User: My target is a cyclophilin TM1367-like domain-containing protein: MVKKIKIITKATGAVEAEITWEKNPKTAEAVWRALPIEAHAATWGDEIYFPIPVKVGEENPQETVELGDLGYWPPGNSFCIFFGPTPVSRGDEIRPASPVNVFGKVVGDPRVFKKVKDGDLVRIERAE

My starting nanobody is: QVQLVESGGGLVQAGGSLRLSCAASGRLFRYFNMGWFRQAPGKEREFVAAIRYDDGSTYYADSVKGRFTISRDNAKNTVYLQMNSLKPEDTAVYYCAASLGGKVGMRYASYIVYWGQGTQVTVSS

Structure prediction before any mutation:
């Protein structure tokens, strides 16, 4: 099951993304039910993250992710958007601080999120 | 995955000094921004100071600026808070904190990922 969302910031405008239930269905369901979400982005290398009102544990977590992945990071109860290497990445890999539950992906070029500055407002909405 | 243990708290007279230490375990310490929060009785936990992992930049709450100094020693996996010119208003439990991200990730408790257990600081008049 795949459902569309919009990720909206001043710097990027509305960016289309998808929530997918395949890898982490409990995480995907919890995030979907929590929408809409509004928070202030924290930057960490080519990642932004922000806490959300979702409390799930590790489900099927990954130590590395792919460009444009949306991940849930249990230690911070956080929605993460990955658009390149992080401070702990080796080479070109994309590595969270600790394993994340991948629950979606950005549609199109996720590197637009490089424009997002620390403290910028991020809004996540259902697109349906 | 990261454990934080504070030490150095205690009772001190107003105008005095204390140095808090935070020992961190875990091999990713050098990639975390580190900071201190405090909580007085009946109040919410508030930001005190932070130091960035990458360039060592420091940030302070207005109430402690000029009196408190945060530092880190990556070789010892330790963060310090030197507290000078202490006031009774500084009385609180002081918590070591670790976060990711920039200024937002260091200043707000909801963005802190790992907390220490806290150490009591009591400043008598």
């Amino acid at each position: 099951m795949v459902k569309k969302i919009k990720i909206i910031t001043k710097a990027t405008g509305a960016v289309e993304a998808e929530i997918t239930w395949e890898k982490n269905p409990k995480t995907a369901e919890a995030v979907w039910r929590a929408l809409p979400i509004e928070a202030h982005a924290a930057t960490w290398g080519d990642e932004i993250y922000f806490p959300i009102p979702v409390k799930v544990g590790e489900e099927n977590p990954q130590e590395t992710v792919e460009l444009g992945d949306l991940g849930y990071w249990p230690p911070g109860n956080s929605f993460c958007i990955f658009f390149g290497p992080t401070p702990v990445s080796r080479g070109d890999e994309i590595r969270p601080a600790s394993p994340v539950n991948v629950f979606g992906k950005v549609v199109g070029d996720p590197r637009v999120f490089k424009k997002v500055k620390d403290g910028d407002l991020v809004r996540i909405e259902r697109a349906e | 995955q990261v454990q934080l243990v504070e030490s150095g708290g205690g009772l001190v007279q107003a105008g005095g000094s204390l140095r808090l230490s935070c020992a961190a375990s875990g091999r990713l310490f050098r990639y975390f921004n580190m900071g201190w929060f405090r909580q007085a009785p009946g109040k919410e936990r508030e930001f005190v100071a932070a130091i960035r992992y990458d360039d060592g930049s420091t940030y302070y709450a207005d109430s402690v600026k000029g009196r408190f100094t945060i530092s880190r020693d990556n070789a010892k996996n330790t963060v310090y808070l030197q507290m000078n010119s202490l006031k009774p208003e500084d009385t609180a439990v002081y918590y070591c904190a670790a976060s990711l991200g920039g200024k937002v990730g260091m200043r707000y408790a909801s963005y802190i990922v790992y907390w220490g257990q806290g150490t009591q600081v009591t400043v008598s008049s």

How does it sit on the target?

Reply: Mostly through CDR3. With each chain numbered sequentially, binder Leu100 nestles among target Trp44, Tyr49, Trp73 and Ala97, and the backbone of binder residues 102 to 104 hydrogen-bonds to target Asp118. Binder Tyr111 and Val113 add further packing, as does Tyr31 in CDR1. All structures and binding effects here are computed predictions, not experimental findings.

User: Is binding worse or better with the binder mutations Leu100 to Trp and Tyr111 to Met?

Reply: Worse, by prediction. The mutant has no reliable pose, so its contacts are unknown. Trp may crowd the aromatic site around Leu100, while Met lacks the hydroxyl with which Tyr111 bonds to the backbone of target His40.

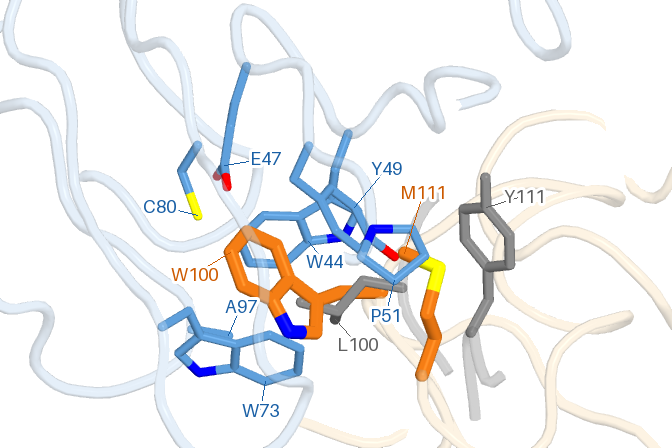
Leu100 to Trp and Tyr111 to Met, with old side chains gray, new ones orange, and target residues including Trp44, Tyr49 and Trp73 blue. Dashes in these pictures mark polar contacts in a single prediction; the text counts only contacts that most of the models share.

User: So if I introduce Gly101 to Leu, does binding go down?

Reply: Yes, predicted binding drops. This CDR3 glycine grazes target Ala42, Thr43, Trp44, Tyr49 and Asp118. With Leu, no convincing pose emerges, suggesting little room for a side chain.

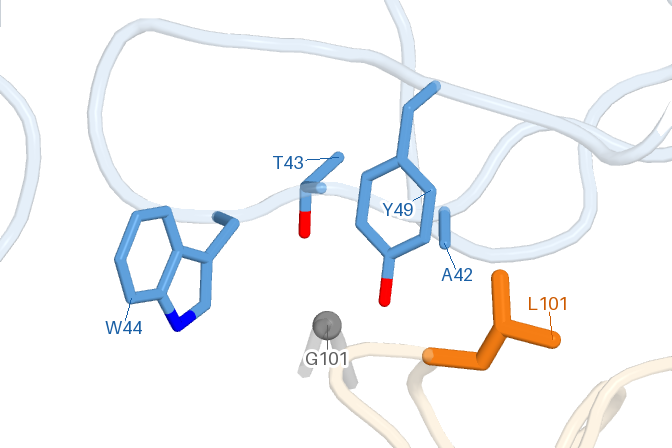
Gly101 to Leu beside target Ala42, Thr43, Trp44 and Tyr49.

User: I'm planning Ser110 to Met and Tyr111 to Ser. What happens to binding?

Reply: Predicted binding decreases. In the parent, Ser110 only brushes target Pro51, whereas Tyr111 lies against target Ala42, Phe50 and Pro51. The mutant's placement is uncertain, but a small serine probably cannot cover that nonpolar patch.

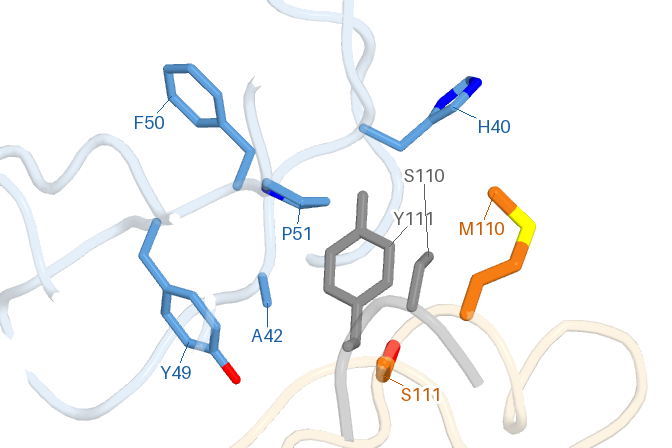
Ser110 to Met and Tyr111 to Ser near target His40, Phe50 and Pro51.

User: Is binding worse or better with Tyr31 to Ser and Gly101 to Asp?

Reply: Far worse in the model, with no dependable pose. Ser removes the ring that meets target Pro87 and Val88, and Asp may force a negative charge near target Asp118. Either could contribute.

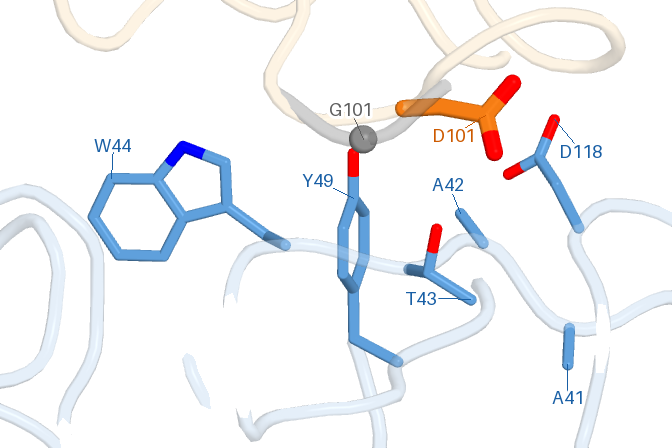
Gly101 to Asp among target Trp44, Tyr49 and Asp118.

User: If I introduce Leu28 to Ile and Leu100 to Trp, does binding go down?

Reply: Yes, it is predicted to drop, and the pose is unresolved. Binder Leu28 in CDR1 only skims target Val88 and Ala97, so the bulky Trp, shared with an earlier weakened mutant, is the likelier cause.

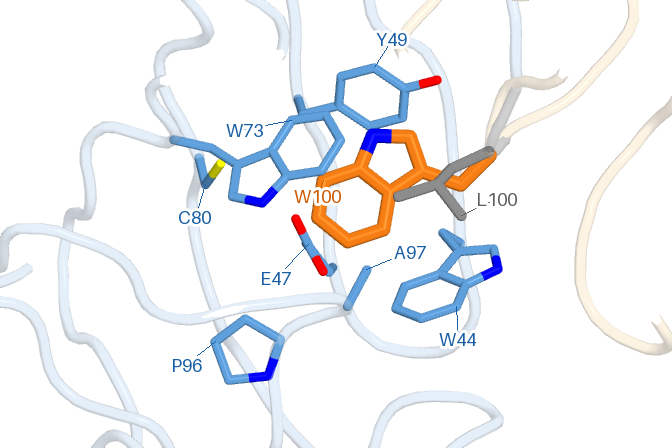
Leu100 to Trp among target Trp44, Tyr49, Trp73 and Ala97.

User: I'm planning Leu28 to Thr alone. What happens?

Reply: Predicted binding stays about level. Thr makes no lasting target contact, so the leucine's faint contacts seem dispensable. The starting design remains the parent.

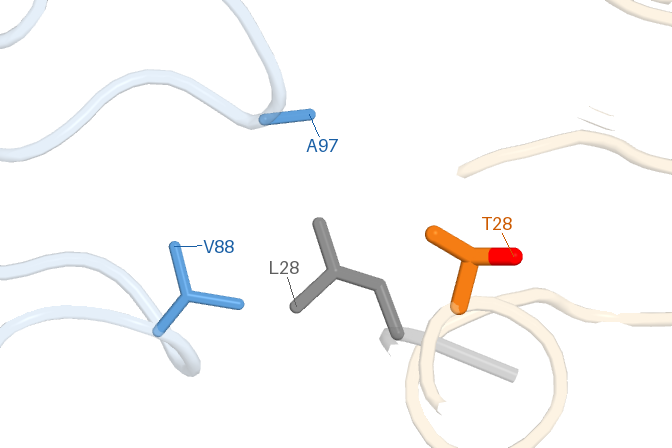
Leu28 to Thr near target Val88 and Ala97.

User: Is binding worse or better with Gly101 to Ile and Lys103 to Thr?

Reply: Worse, as modelled, and without a trustworthy pose. Binder Lys103 bonds to target Asp118 through its backbone, which Thr could also do, so crowding at position 101 seems more plausible.

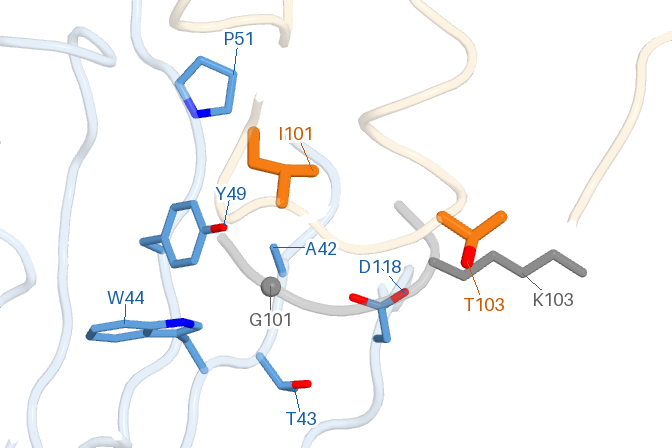
Gly101 to Ile and Lys103 to Thr near target Trp44, Tyr49 and Asp118.

User: So if I introduce Tyr31 to Ala and Tyr111 to Asp, does binding go down?

Reply: Yes, computed binding falls. The mutant cannot be placed with confidence. Two packing rings go at once, and charged Asp probably suits the patch around target Phe50 and Pro51 poorly.

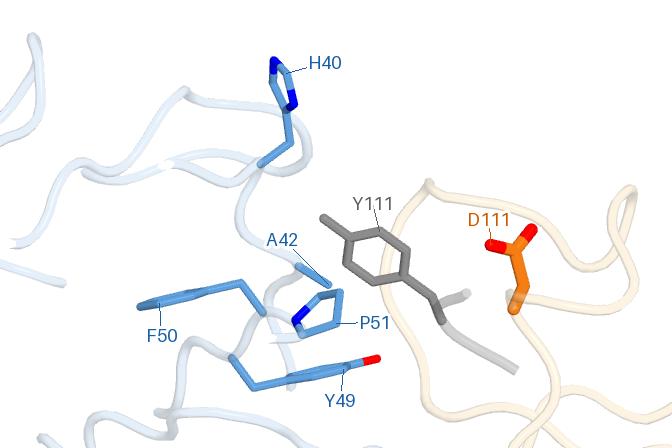
Tyr111 to Asp beside target His40, Ala42, Phe50 and Pro51.

User: I'm planning Met106 to Ile and Val113 to Pro. What happens to binding?

Reply: Predicted binding increases greatly, and this mutant becomes the parent. Neither Met nor Ile at CDR3 position 106 keeps contact with the target, and Pro113 rests on target Trp73 and Pro75 just as Val does. These contacts don't explain the gain. Proline restricts the backbone and may hold the loop in a suitable shape, but neither mutation can be credited alone.

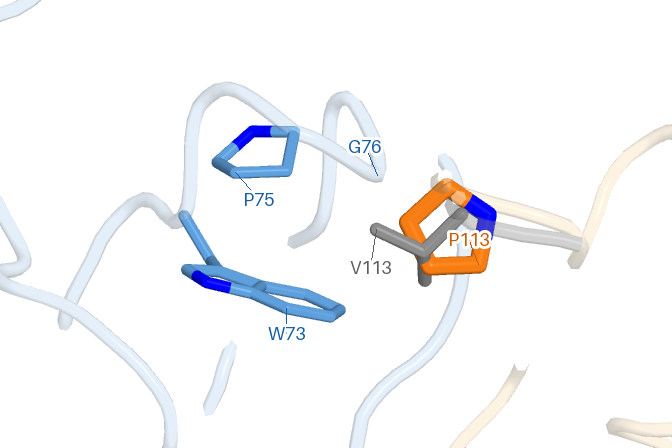
Val113 to Pro beside target Trp73, Pro75 and Gly76.

User: Is binding worse or better with Tyr111 to Phe and Pro113 to His?

Reply: Predicted to be far worse than the new parent, with no clear pose. Phe keeps the ring but lacks the hydroxyl for target His40, while His gives up proline's rigidity beside target Trp73 and Pro75. Both losses may matter.

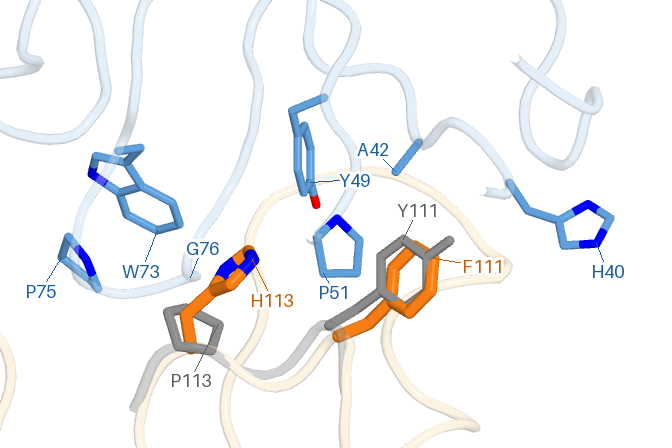
Tyr111 to Phe and Pro113 to His near target His40, Pro51, Trp73 and Pro75.

User: If I introduce Leu100 to Phe, does binding go down?

Reply: No, it is expected to hold roughly steady. Like Leu in this parent, Phe sits against target Trp44, Trp73 and Ala97. The hydrogen bond to target Tyr49 shifts from the backbone of binder Gly101 to that of Phe100, and binder Val104 gains contact with target Ala42. The site seems to accept a single ring without benefit, and the parent keeps Leu.

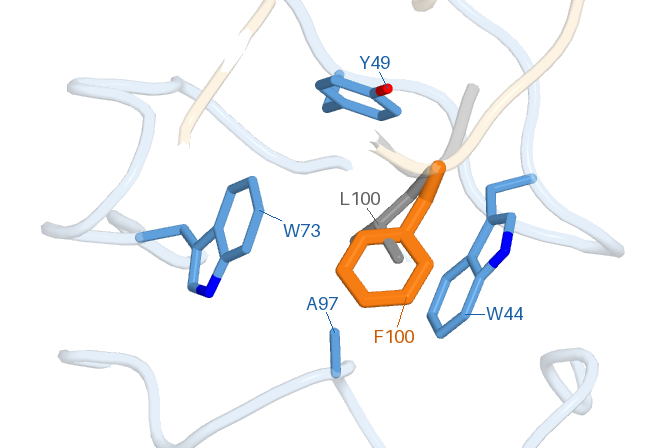
Leu100 to Phe among target Trp44, Tyr49, Trp73 and Ala97.

User: I'm planning Gly101 to Trp. What happens?

Reply: Predicted binding decreases sharply. The parent's glycine backbone bonds to target Tyr49, whereas the mutant finds no reliable pose. As with Leu, Asp and Ile, a side chain here probably blocks the loop's close approach.

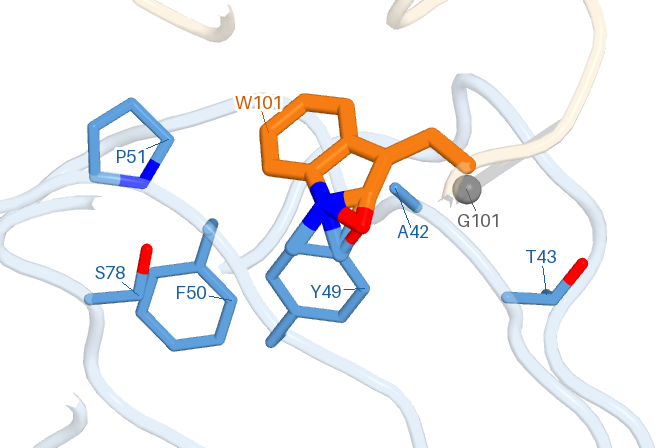
Gly101 to Trp near target Ala42, Tyr49, Phe50 and Pro51.

User: Is binding worse or better with Ser99 to Gly?

Reply: Better, by prediction, so Gly99 joins the parent. Neither residue at this CDR3 position touches the target consistently, so direct contacts offer no explanation. Glycine may let the backbone settle more easily next to binder Leu100.

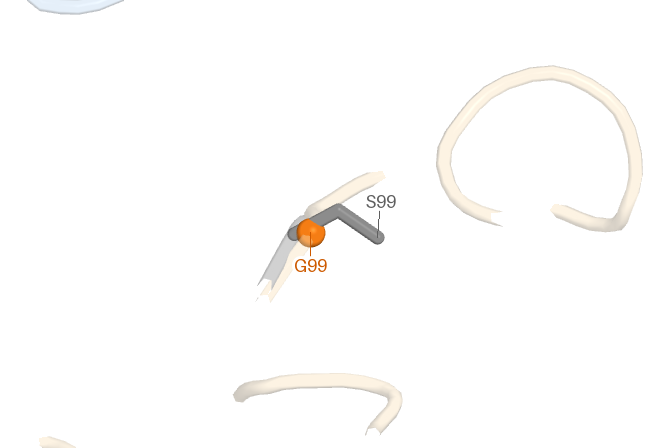
Ser99 to Gly, with no target residue close enough to draw.

User: So if I introduce Tyr31 to Ile and Tyr53 to Gln, does binding go down?

Reply: No, predicted binding goes up, and both mutations carry forward. Ile31 keeps contact with target Val88 but not Pro87, and Gln53 in CDR2 gives up its tyrosine's glancing contact with that proline. Elsewhere, binder Arg27 gains a hydrogen bond to the backbone of target Ala97, and binder Phe32 meets target Trp73, while binder Gly102 loses its bond to target Asp118. CDR1 may be seating better, though the two mutations' shares are unknown.

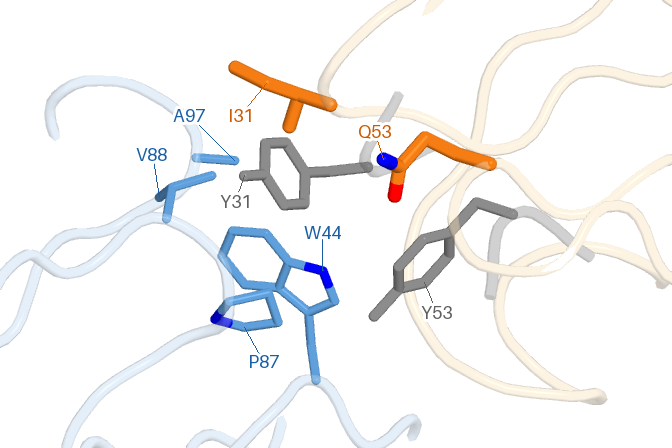
Tyr31 to Ile and Tyr53 to Gln near target Trp44, Pro87, Val88 and Ala97.

User: I'm planning Gly105 to Leu and Tyr114 to Gln. What happens to binding?

Reply: Modelled binding decreases steeply, so the parent stands. In CDR3, Gly105 lightly touches target Ala42 and Tyr49, and Tyr114 leans on target Pro75; neither replacement holds a contact. Binder Tyr111 gains packing against target His40, but binder Arg27, Gly102 and Val104 lose their links to target Ala97, Thr43 and Ala42, respectively. That spread suggests a shifted loop, which either mutation could cause.

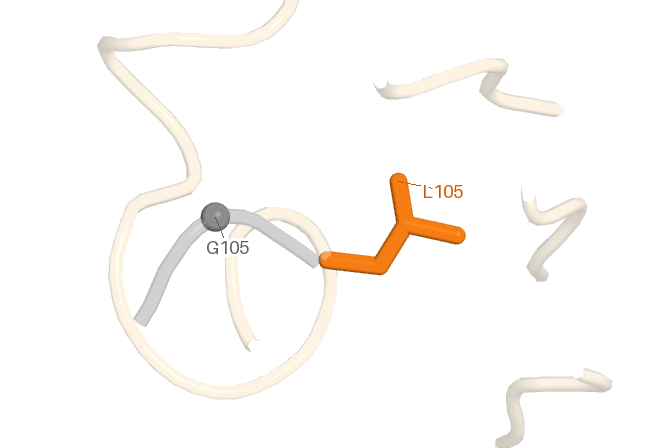
Gly105 to Leu, with the old binder laid onto the new pose and no target residue close enough to draw.

User: Which design comes out best overall?

Reply: The one carrying Tyr31 to Ile, Tyr53 to Gln, Ser99 to Gly, Met106 to Ile and Val113 to Pro. Its interface is confidently modelled, and it is predicted to bind far better than the start.

Its sequence is: QVQLVESGGGLVQAGGSLRLSCAASGRLFRIFNMGWFRQAPGKEREFVAAIRQDDGSTYYADSVKGRFTISRDNAKNTVYLQMNSLKPEDTAVYYCAAGLGGKVGIRYASYIPYWGQGTQVTVSS

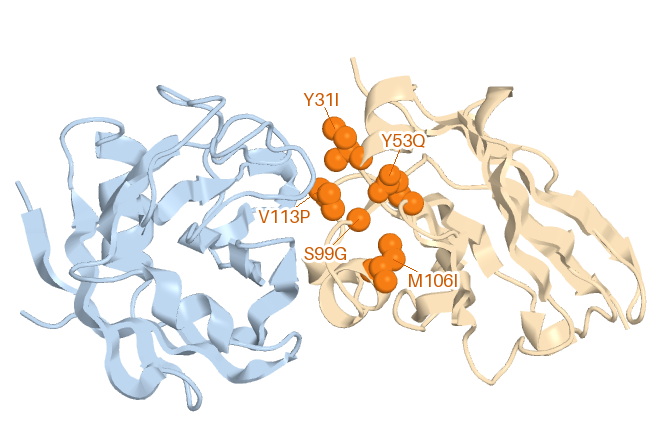
The whole final complex, with the target pale blue, the binder pale orange and side chains that differ from the start as orange spheres.

User: What does this target want from a binder?

Reply: The predictions favor a close-fitting CDR3 with Leu or Phe at position 100, against target Trp44, Trp73 and Ala97, and glycine at 101. The backbone of binder residues 102 to 104 supplies hydrogen bonds to target Thr43 and Asp118. Binder Tyr111 offers a ring to target Phe50 and Pro51 and a hydroxyl to the backbone of target His40, while binder Pro113 and Tyr114 cover the surface around target Pro75. In CDR1, Arg27 adds a hydrogen bond, and Ile31 and Phe32 add nonpolar packing.

They also favor Gly99 and, as pairs, Ile106 with Pro113 and Ile31 with Gln53. They argue against a side chain at binder position 101. Less certainly, because the evidence comes from double mutants, they argue against Trp at 100 and against replacing Gly105, Tyr111, Pro113 or Tyr114.